# A minibinder interface with a DUF86 domain-containing protein

The site on this DUF86 domain-containing protein, from a Dehalococcoidia bacterium, mixes exposed hydrophobic side chains with clusters of aspartates and arginines. A binder has to cover the nonpolar patches while supplying partners for the charged groups that it shields from water.

Target sequence: MYNNQRDWRLRLSDIRDSAEKVLRYVQGMDFDTFSQDQRTIDAVIRNFEIIGEAARHVPDEFKSAHSHISWRETTRMRNRLIHGYFGVNVAIVWDTIVNDLPPLLSSIRELVESHPYTTDHN

Starting binder, 89 residues: SFEEALEEVRRHPEETLEELAAEMQAMIDDPNPPKEERRRRKRIRLLFIQLNYIARQQDKAFAPLLHRAARLYNRFAAEHLTDDELLED

Backbone model:
């Protein structure tokens, strides 16, 4: 067994962990509070980048077998949120947190549980 | 220009949001949108981003419309914008 391949199940855990962080960071906030909290916005964007990168490294065969997750939208999540000239679009970030992230997290948790990263390796 | 677009949004933010929301909904509902509308799609993206900058100045009077427009924009971007269009300046 060569070390040139990453265990894609760790990528599923990366998506779960970053999605959980985002929801924890905004817990109890409304949009007005969120939109004025630049530190929280930056942390959310960083985690969306992590989610997108991890999703990019999930094998295409696995993605095809679990098409109930919008893998294309998950991989591209960061791209909708930032314009290079105009910066971060906070209304879109907030909409993504409230409407897209919870169902993604629910689905990813199920996949992590059904495809555990083994710790029983020799 | 960018400054002219900002001035229009400042003067008529609710009307601008309603027009953008209607345009995005119409494109989502169209099963075969024309390819030549790519410049319009990019313009819609830029106008919505500009409007969101102004919304951060905290005029809560149009917040429900802004949130509805943001939901529509996420669907619009997913269905009608390519990666190149999303990343284009």
């Amino acid at each position: 067994m060569y070390n040139n391949q990453r265990d894609w199940r760790l990528r599923l855990s990366d998506i779960r962990d970053s999605a959980e962080k985002v929801l924890r960071y905004v817990q109890g906030m409304d949009f007005d509070t969120f939109s004025q909290d630049q530190r929280t916005i930056d942390a959310v964007i960083r985690n969306f980048e992590i989610i997108g990168e991890a999703a990019r490294h999930v094998p295409d065969e696995f993605k095809s077998a679990h098409s109930h997750i919008s893998w294309r939208e998950t991989t591209r999540m960061r791209n909708r949120l930032i314009h290079g000239y105009f910066g971060v679009n906070v209304a879109i970030v907030w909409d993504t947190i409230v409407n897209d992230l919870p169902p993604l997290l629910s689905s990813i948790r199920e996949l992590v549980e059904s495809h555990p990263y083994t710790t029983d390796h020799n | 220009s960018f400054e002219e677009a900002l001035e229009e949004v400042r003067r008529h933010p609710e009307e601008t949001l309603e027009e953008l929301a209607a345009e995005m909904q119409a494109m989502i509902d169209d099963p075969n949108p024309p390819k030549e509308e790519r410049r319009r799609r990019k313009r819609i993206r830029l106008l919505f981003i500009q409007l969101n900058y102004i919304a951060r100045q905290q005029d809560k009077a149009f917040a429900p419309l802004l949130h509805r427009a943001a939901r529509l924009y996420n669907r619009f971007a997913a269905e009608h914008l390519t990666d190149d269009e999303l990343l284009e300046d």

All structures here are computational predictions, and each outcome is calculated from the modelled interface rather than measured. Each mutant is built from and compared with the reference, the best design so far, which is initially the starting binder. Mutations carry forward only when a mutant becomes the reference. Residues belong to the binder unless assigned to the target.

## Helix 3 and the surrounding helices

Phe2→Val with Gln58→Leu ranks lower than the reference. Phe2 rests against target Tyr85 and Phe86, and Gln58 hydrogen-bonds to target Gln36. Neither replacement keeps a stable contact, plausibly because valine lacks the ring's reach and leucine lacks the amide.

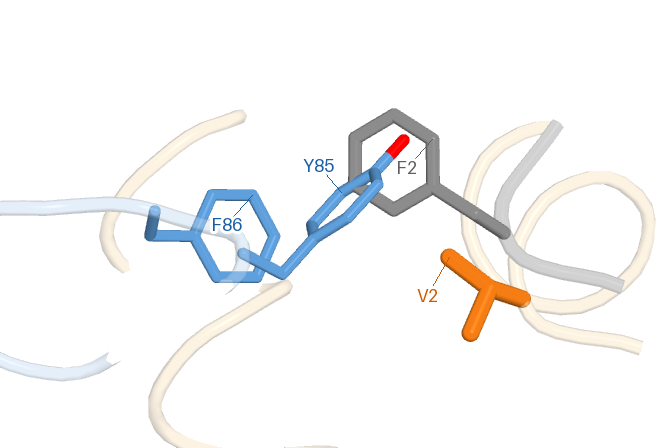
Phe2→Val beside target Tyr85 and Phe86, with the old side chain gray, the new one orange and target residues blue. Here and below, any dashes link polar atoms that lie close in one sampled model; the text goes by what most predictions agree on, which may be fewer bonds.

Asn52→Glu with Leu86→Trp gives a poorer predicted binder. Position 52 trades a hydrogen bond to target Asn89 for one to the target's Val90 backbone. Leu86 lies against target Arg76, Asn79 and Arg80, whereas tryptophan meets target His83, and Leu87 leaves target Asn79. The large ring may unseat helix 5.

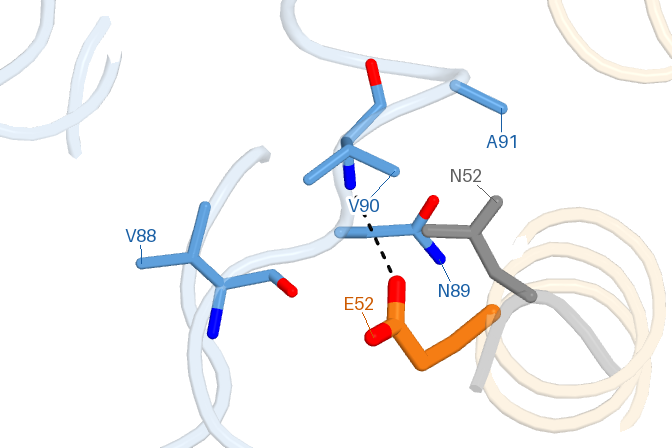
Asn52→Glu near target Asn89 and Val90.

Together, Asn52→Trp and Arg71→Ser are expected to hurt greatly. They remove the amide that bonds to target Asn89 and the charge that forms salt bridges with target Asp95 and Asp100. The mutant cannot be placed reliably, so its own contacts are unknown.

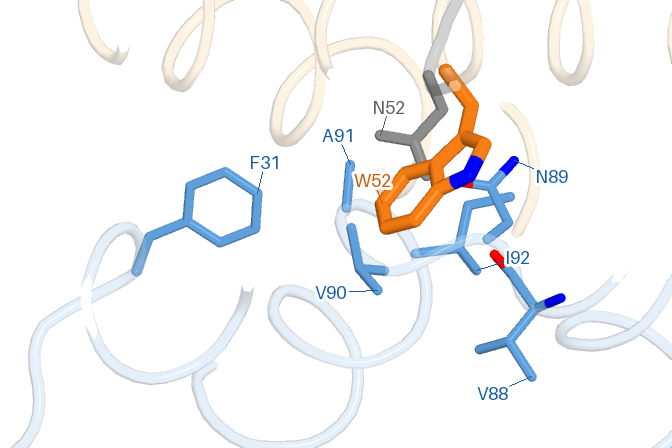
Asn52→Trp laid onto the reference pose, near target Asn89 and Val90.

Arg71→Lys with Leu86→Val is much less likely to bind, by the model, and yields no dependable complex. Lysine keeps the charge but may not span target Asp95 and Asp100 as arginine does, while valine may fall short of the target's Arg76–Arg80 stretch. Either could be responsible.

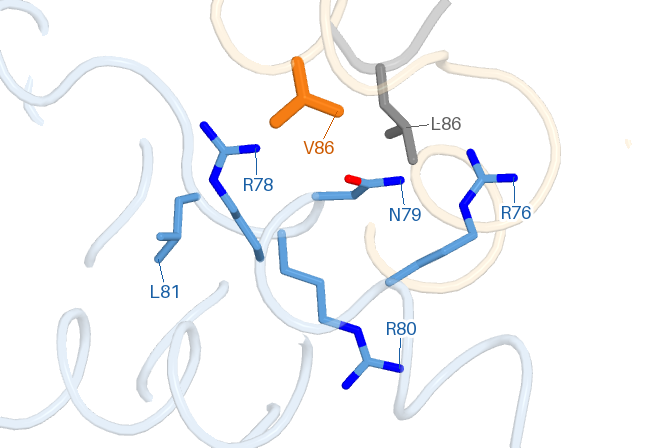
Leu86→Val beside target Arg76, Asn79 and Arg80.

Leu46→Arg with His67→Phe ranks far lower. Position 46 loses its contact with target His83, and position 67 moves from target Phe31 to target Trp94 and Asp95. Although Asp83 gains a salt bridge to target Arg72, Arg71 loses its bridge to target Asp100 and Ala78 its backbone bond to target Arg72, suggesting that helix 4 shifts unfavorably.

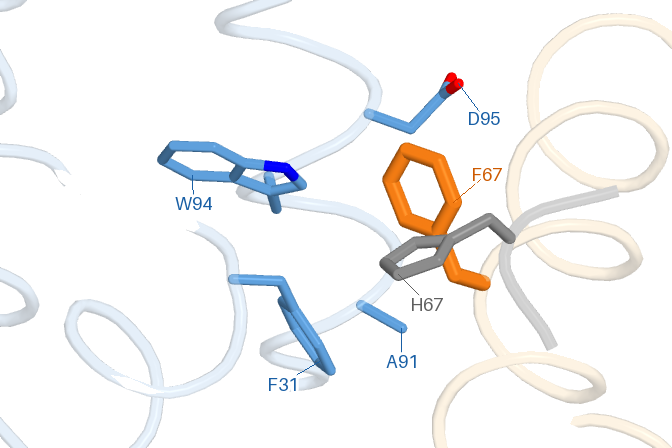
His67→Phe among target Phe31, Trp94 and Asp95.

## The contact faces of helices 3 and 4

Phe48→Trp with Asn74→His is expected to reduce affinity sharply. In the reference, Phe48 touches target Ile92, and Asn74 hydrogen-bonds to target Arg80, Asp95 and Thr96. Larger rings may fit neither site, though the predicted placement is too uncertain to tell.

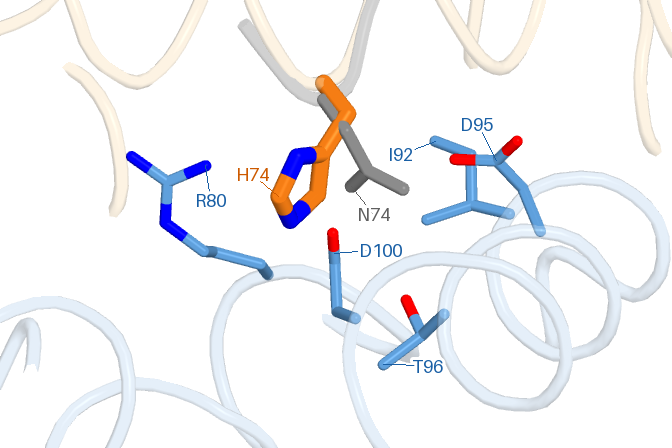
Asn74→His among target Arg80, Asp95 and Thr96.

Combining Ile49→Glu and Asn74→Phe makes a far poorer predicted binder, with no trustworthy binding geometry. Glutamate puts a charge where isoleucine meets target His83 and Phe86, and phenylalanine cannot reproduce the hydrogen bonds of Asn74. Both are plausible costs.

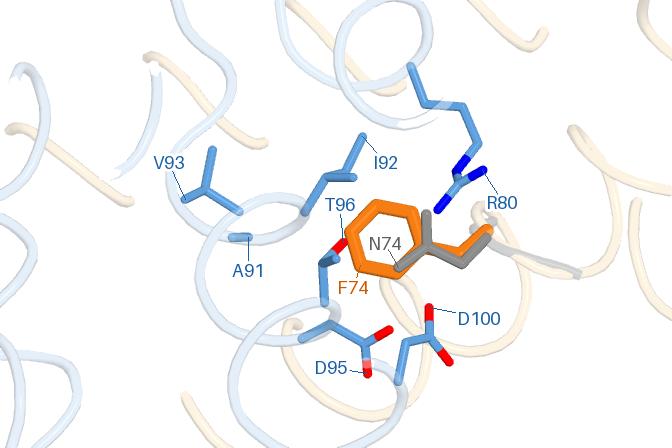
Asn74→Phe laid onto the reference pose, near target Arg80, Asp95 and Thr96.

Arg45→Met ranks higher and becomes the reference. Arginine only grazes target His83 and methionine makes no lasting contact, so the benefit appears indirect. Helix 3 changes partners: Ile49 leaves target His83 and Phe86 and replaces Phe48 against target Ile92, while Tyr53 and Arg56 reach target Phe31. This arrangement may cover the nonpolar surface better.

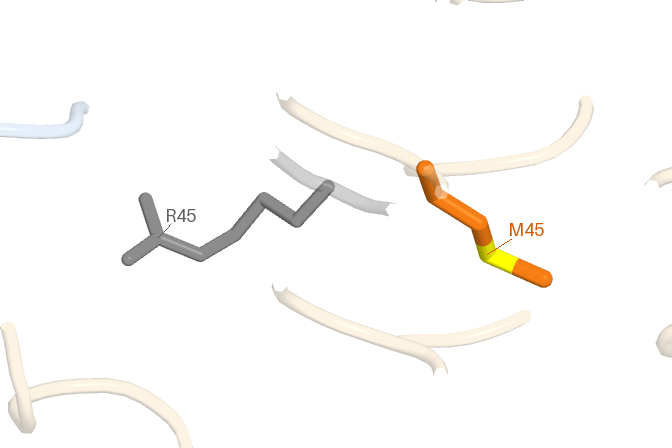
Arg45→Met with the old binder laid onto the new pose and no target residue close enough to draw.

Arg71→Asp with Asn74→Gln is expected to hurt. Glutamine preserves hydrogen bonds to target Asp95 and Thr96 and also bonds to target Arg80. The likelier cost is at position 71, where salt bridges to target Asp95 and Asp100 give way to a negative charge beside that same Asp95.

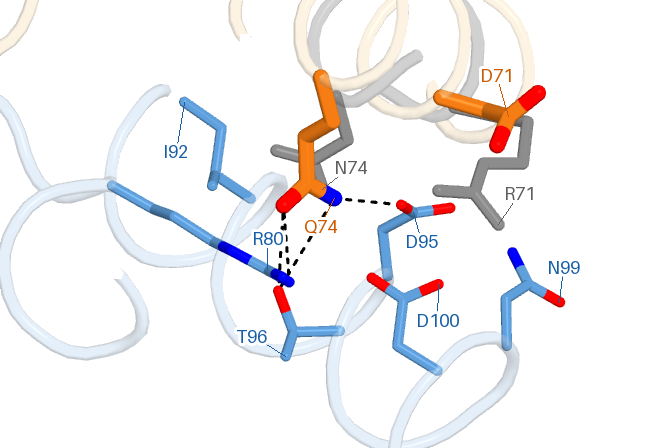
Arg71→Asp and Asn74→Gln facing target Arg80, Asp95, Thr96 and Asp100.

With Ile49→Arg and Lys60→Glu, the design ranks far lower. Ile49 contacts target Val88 and Ile92; arginine keeps the latter and adds hydrogen bonds to target His83 and the target's Asn79 backbone. However, positions 56 and 60 both lose salt bridges to target Asp32, and Tyr53 and Arg56 leave target Phe31. These losses probably outweigh the new bonds.

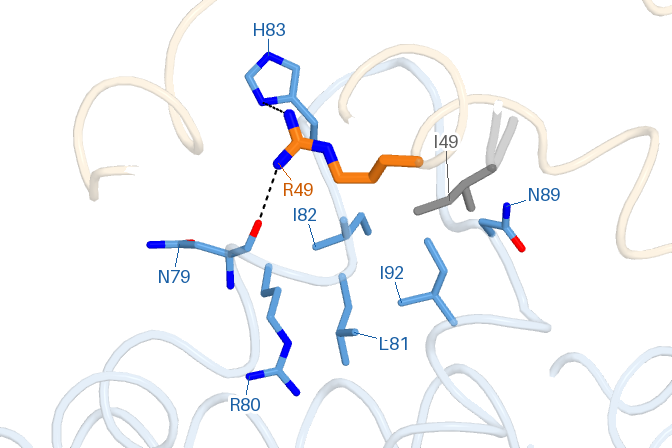
Ile49→Arg near target Asn79, His83 and Ile92, with the old binder laid onto the new pose.

Ala70→Gln with Ala77→Glu is far less likely to bind, by the model. Ala70 sits against target Ala91, and the Ala77 backbone bonds to target Arg76. Longer side chains may prevent this close approach, but no reliable structure emerges to confirm it.

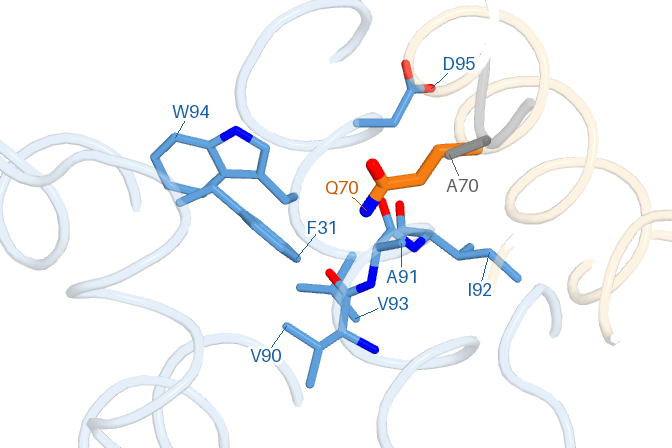
Ala70→Gln laid onto the reference pose, near target Ala91, Ile92 and Asp95.

## The C-terminal segment and adjoining helices

Asn52→Thr with Thr82→Asp is expected to help, and both enter the reference. Position 52 has no persistent contact before or after, and position 82 stays at the fringe of target Arg72 and Arg76, whose charge may favor aspartate. Elsewhere, Tyr73 and Asn74 settle against target Arg80, with Tyr73 bonding to its backbone. Neither mutation can be credited alone.

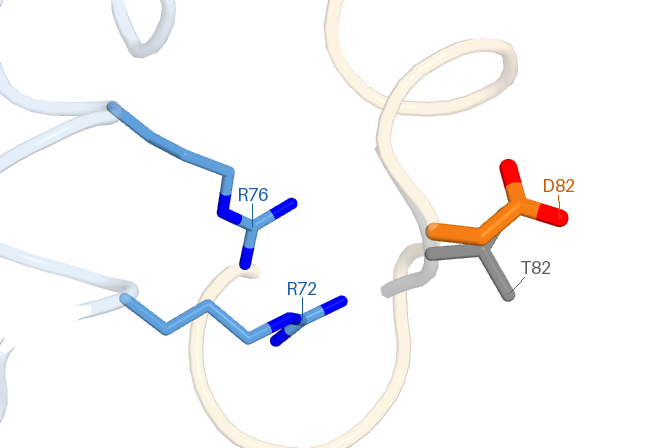
Thr82→Asp near target Arg72 and Arg76.

Asp89→Asn leaves the ranking essentially unchanged and is not kept. Aspartate only brushes target His83, whereas asparagine bonds to its backbone and touches target Ile82. The loss of contact between Leu86 and target Arg80 may offset these gains.

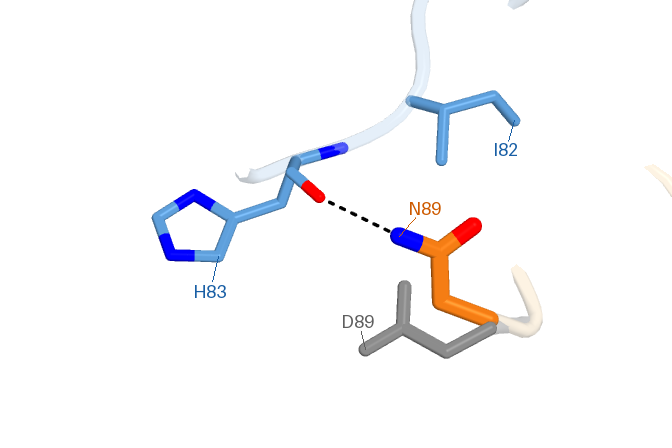
Asp89→Asn beside target Ile82 and His83.

Ala70→Leu with Leu86→Ile is expected to reduce affinity greatly. Leu70 adds target Ile92 to its contacts with target Ala91 and Asp95, but Ile49 loses that isoleucine and Leu66 leaves target Phe31 and Ala91, as though the added bulk were a wedge. Ile86 keeps target Asn79 but loses target Arg76 and Arg80.

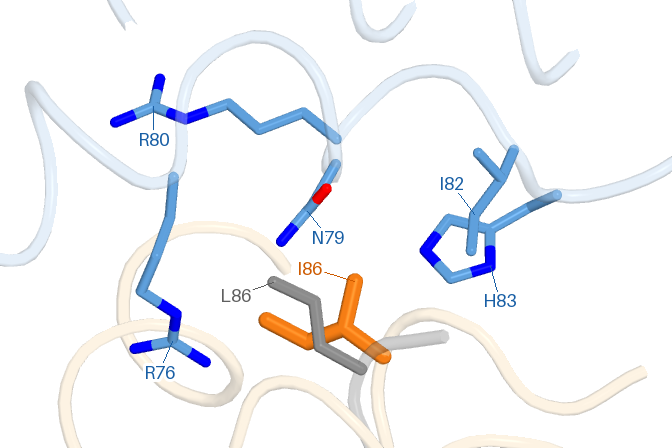
Leu86→Ile beside target Arg76, Asn79 and Arg80.

Ala70→Met with Ala77→Gly is a much poorer predicted binder. Methionine also reaches target Ile92, and glycine retains the backbone bond to target Arg76, yet Tyr73 and Asn74 disengage from target Arg80. Crowding at position 70 or a helix loosened by glycine could explain this.

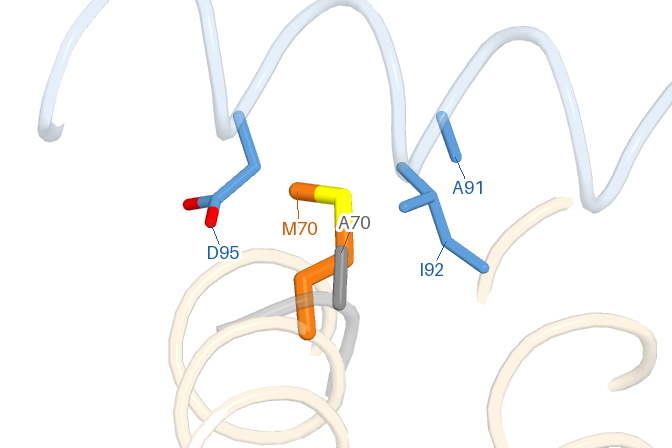
Ala70→Met against target Ala91, Ile92 and Asp95.

Arg56→Trp ranks about level with the reference, which stays as it is. Both side chains lie against target Phe31, but tryptophan touches target Asp32 without a salt bridge, and Tyr73 loses its hold on target Arg80. The broad ring may roughly compensate for these losses.

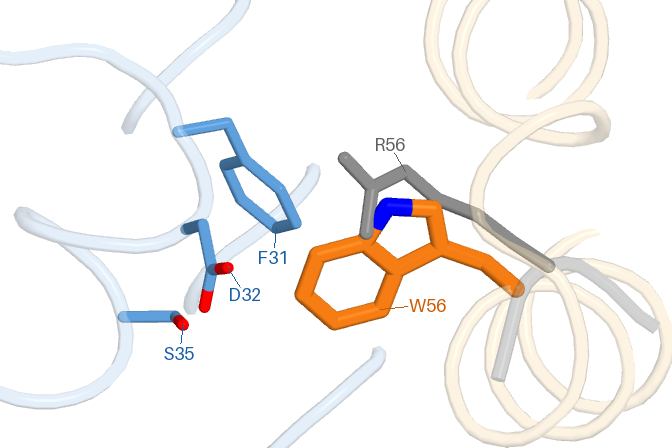
Arg56→Trp beside target Phe31, Asp32 and Ser35.

Leu65→Tyr with Asp89→Gln is expected to enhance affinity, and this mutant becomes the reference. Neither residue at position 65 engages the target consistently, position 89 still only skims target His83, and Tyr53 loses contact with target Phe31. The contacts do not explain the gain.

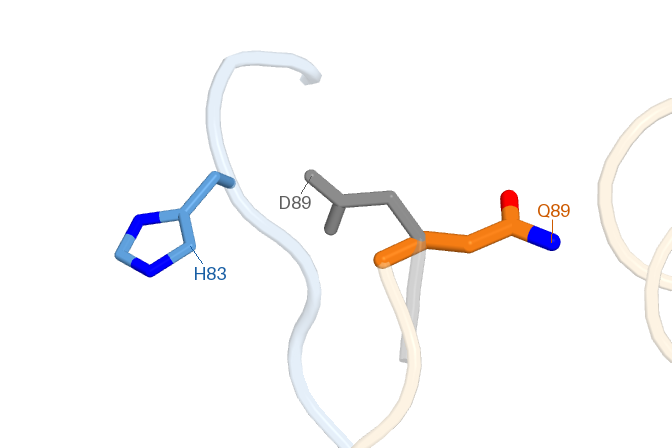
Asp89→Gln near target His83.

Arg71→Met with Leu86→Asn ranks far lower. Methionine removes a positive charge close to target Arg80, but also the salt bridges to target Asp95 and Asp100. Asn86 keeps target Asn79 and loses target Arg76. Lost charge pairing and reduced packing probably both contribute.

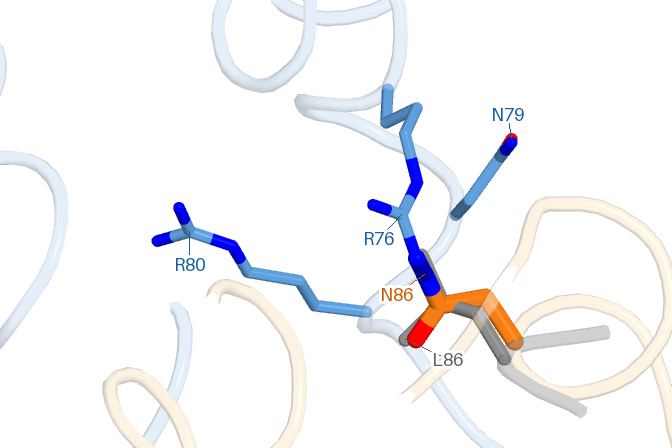
Leu86→Asn beside target Arg76, Asn79 and Arg80.

## The whole interface

The best design carries Arg45→Met, Asn52→Thr, Leu65→Tyr, Thr82→Asp and Asp89→Gln. It ranks far higher than the start, and its interface is predicted with confidence.

Final sequence: SFEEALEEVRRHPEETLEELAAEMQAMIDDPNPPKEERRRRKRIMLLFIQLTYIARQQDKAFAPYLHRAARLYNRFAAEHLDDDELLEQ

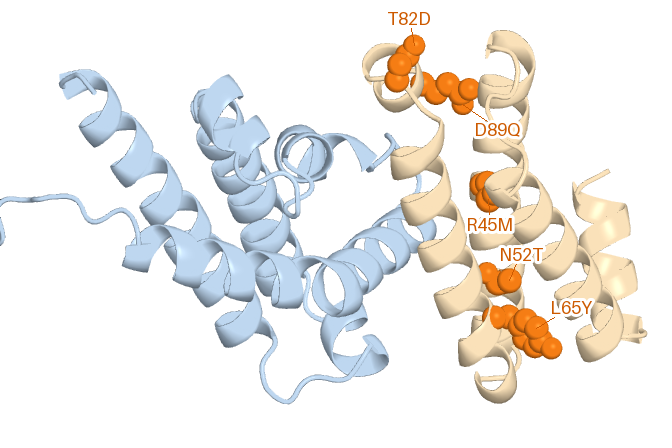
The final complex, with the target pale blue, the binder pale orange and side chains that differ from the start as orange spheres.

The predictions favor a closely seated helix 4, with a small residue at 70 against target Ala91, arginine at 71 bridging target Asp95 and Asp100, and an amide at 74 bonding to target Asp95 and Thr96. Around this core, they favor hydrophobic Ile49 on target Val88 and Ile92, a positive charge at 60 for target Asp32, and leucine at 86 along target Arg76 and Asn79. Either arginine or tryptophan at 56 can cover target Phe31.

Changes to avoid, by the model, are bulk at 70, rings at 74, charge reversal at 60 or 71, and replacement of Arg71 or Leu86, although each of these lessons rests on paired mutations. The predicted gains come from positions with little or no direct target contact, which argues for preserving the core and varying its margins.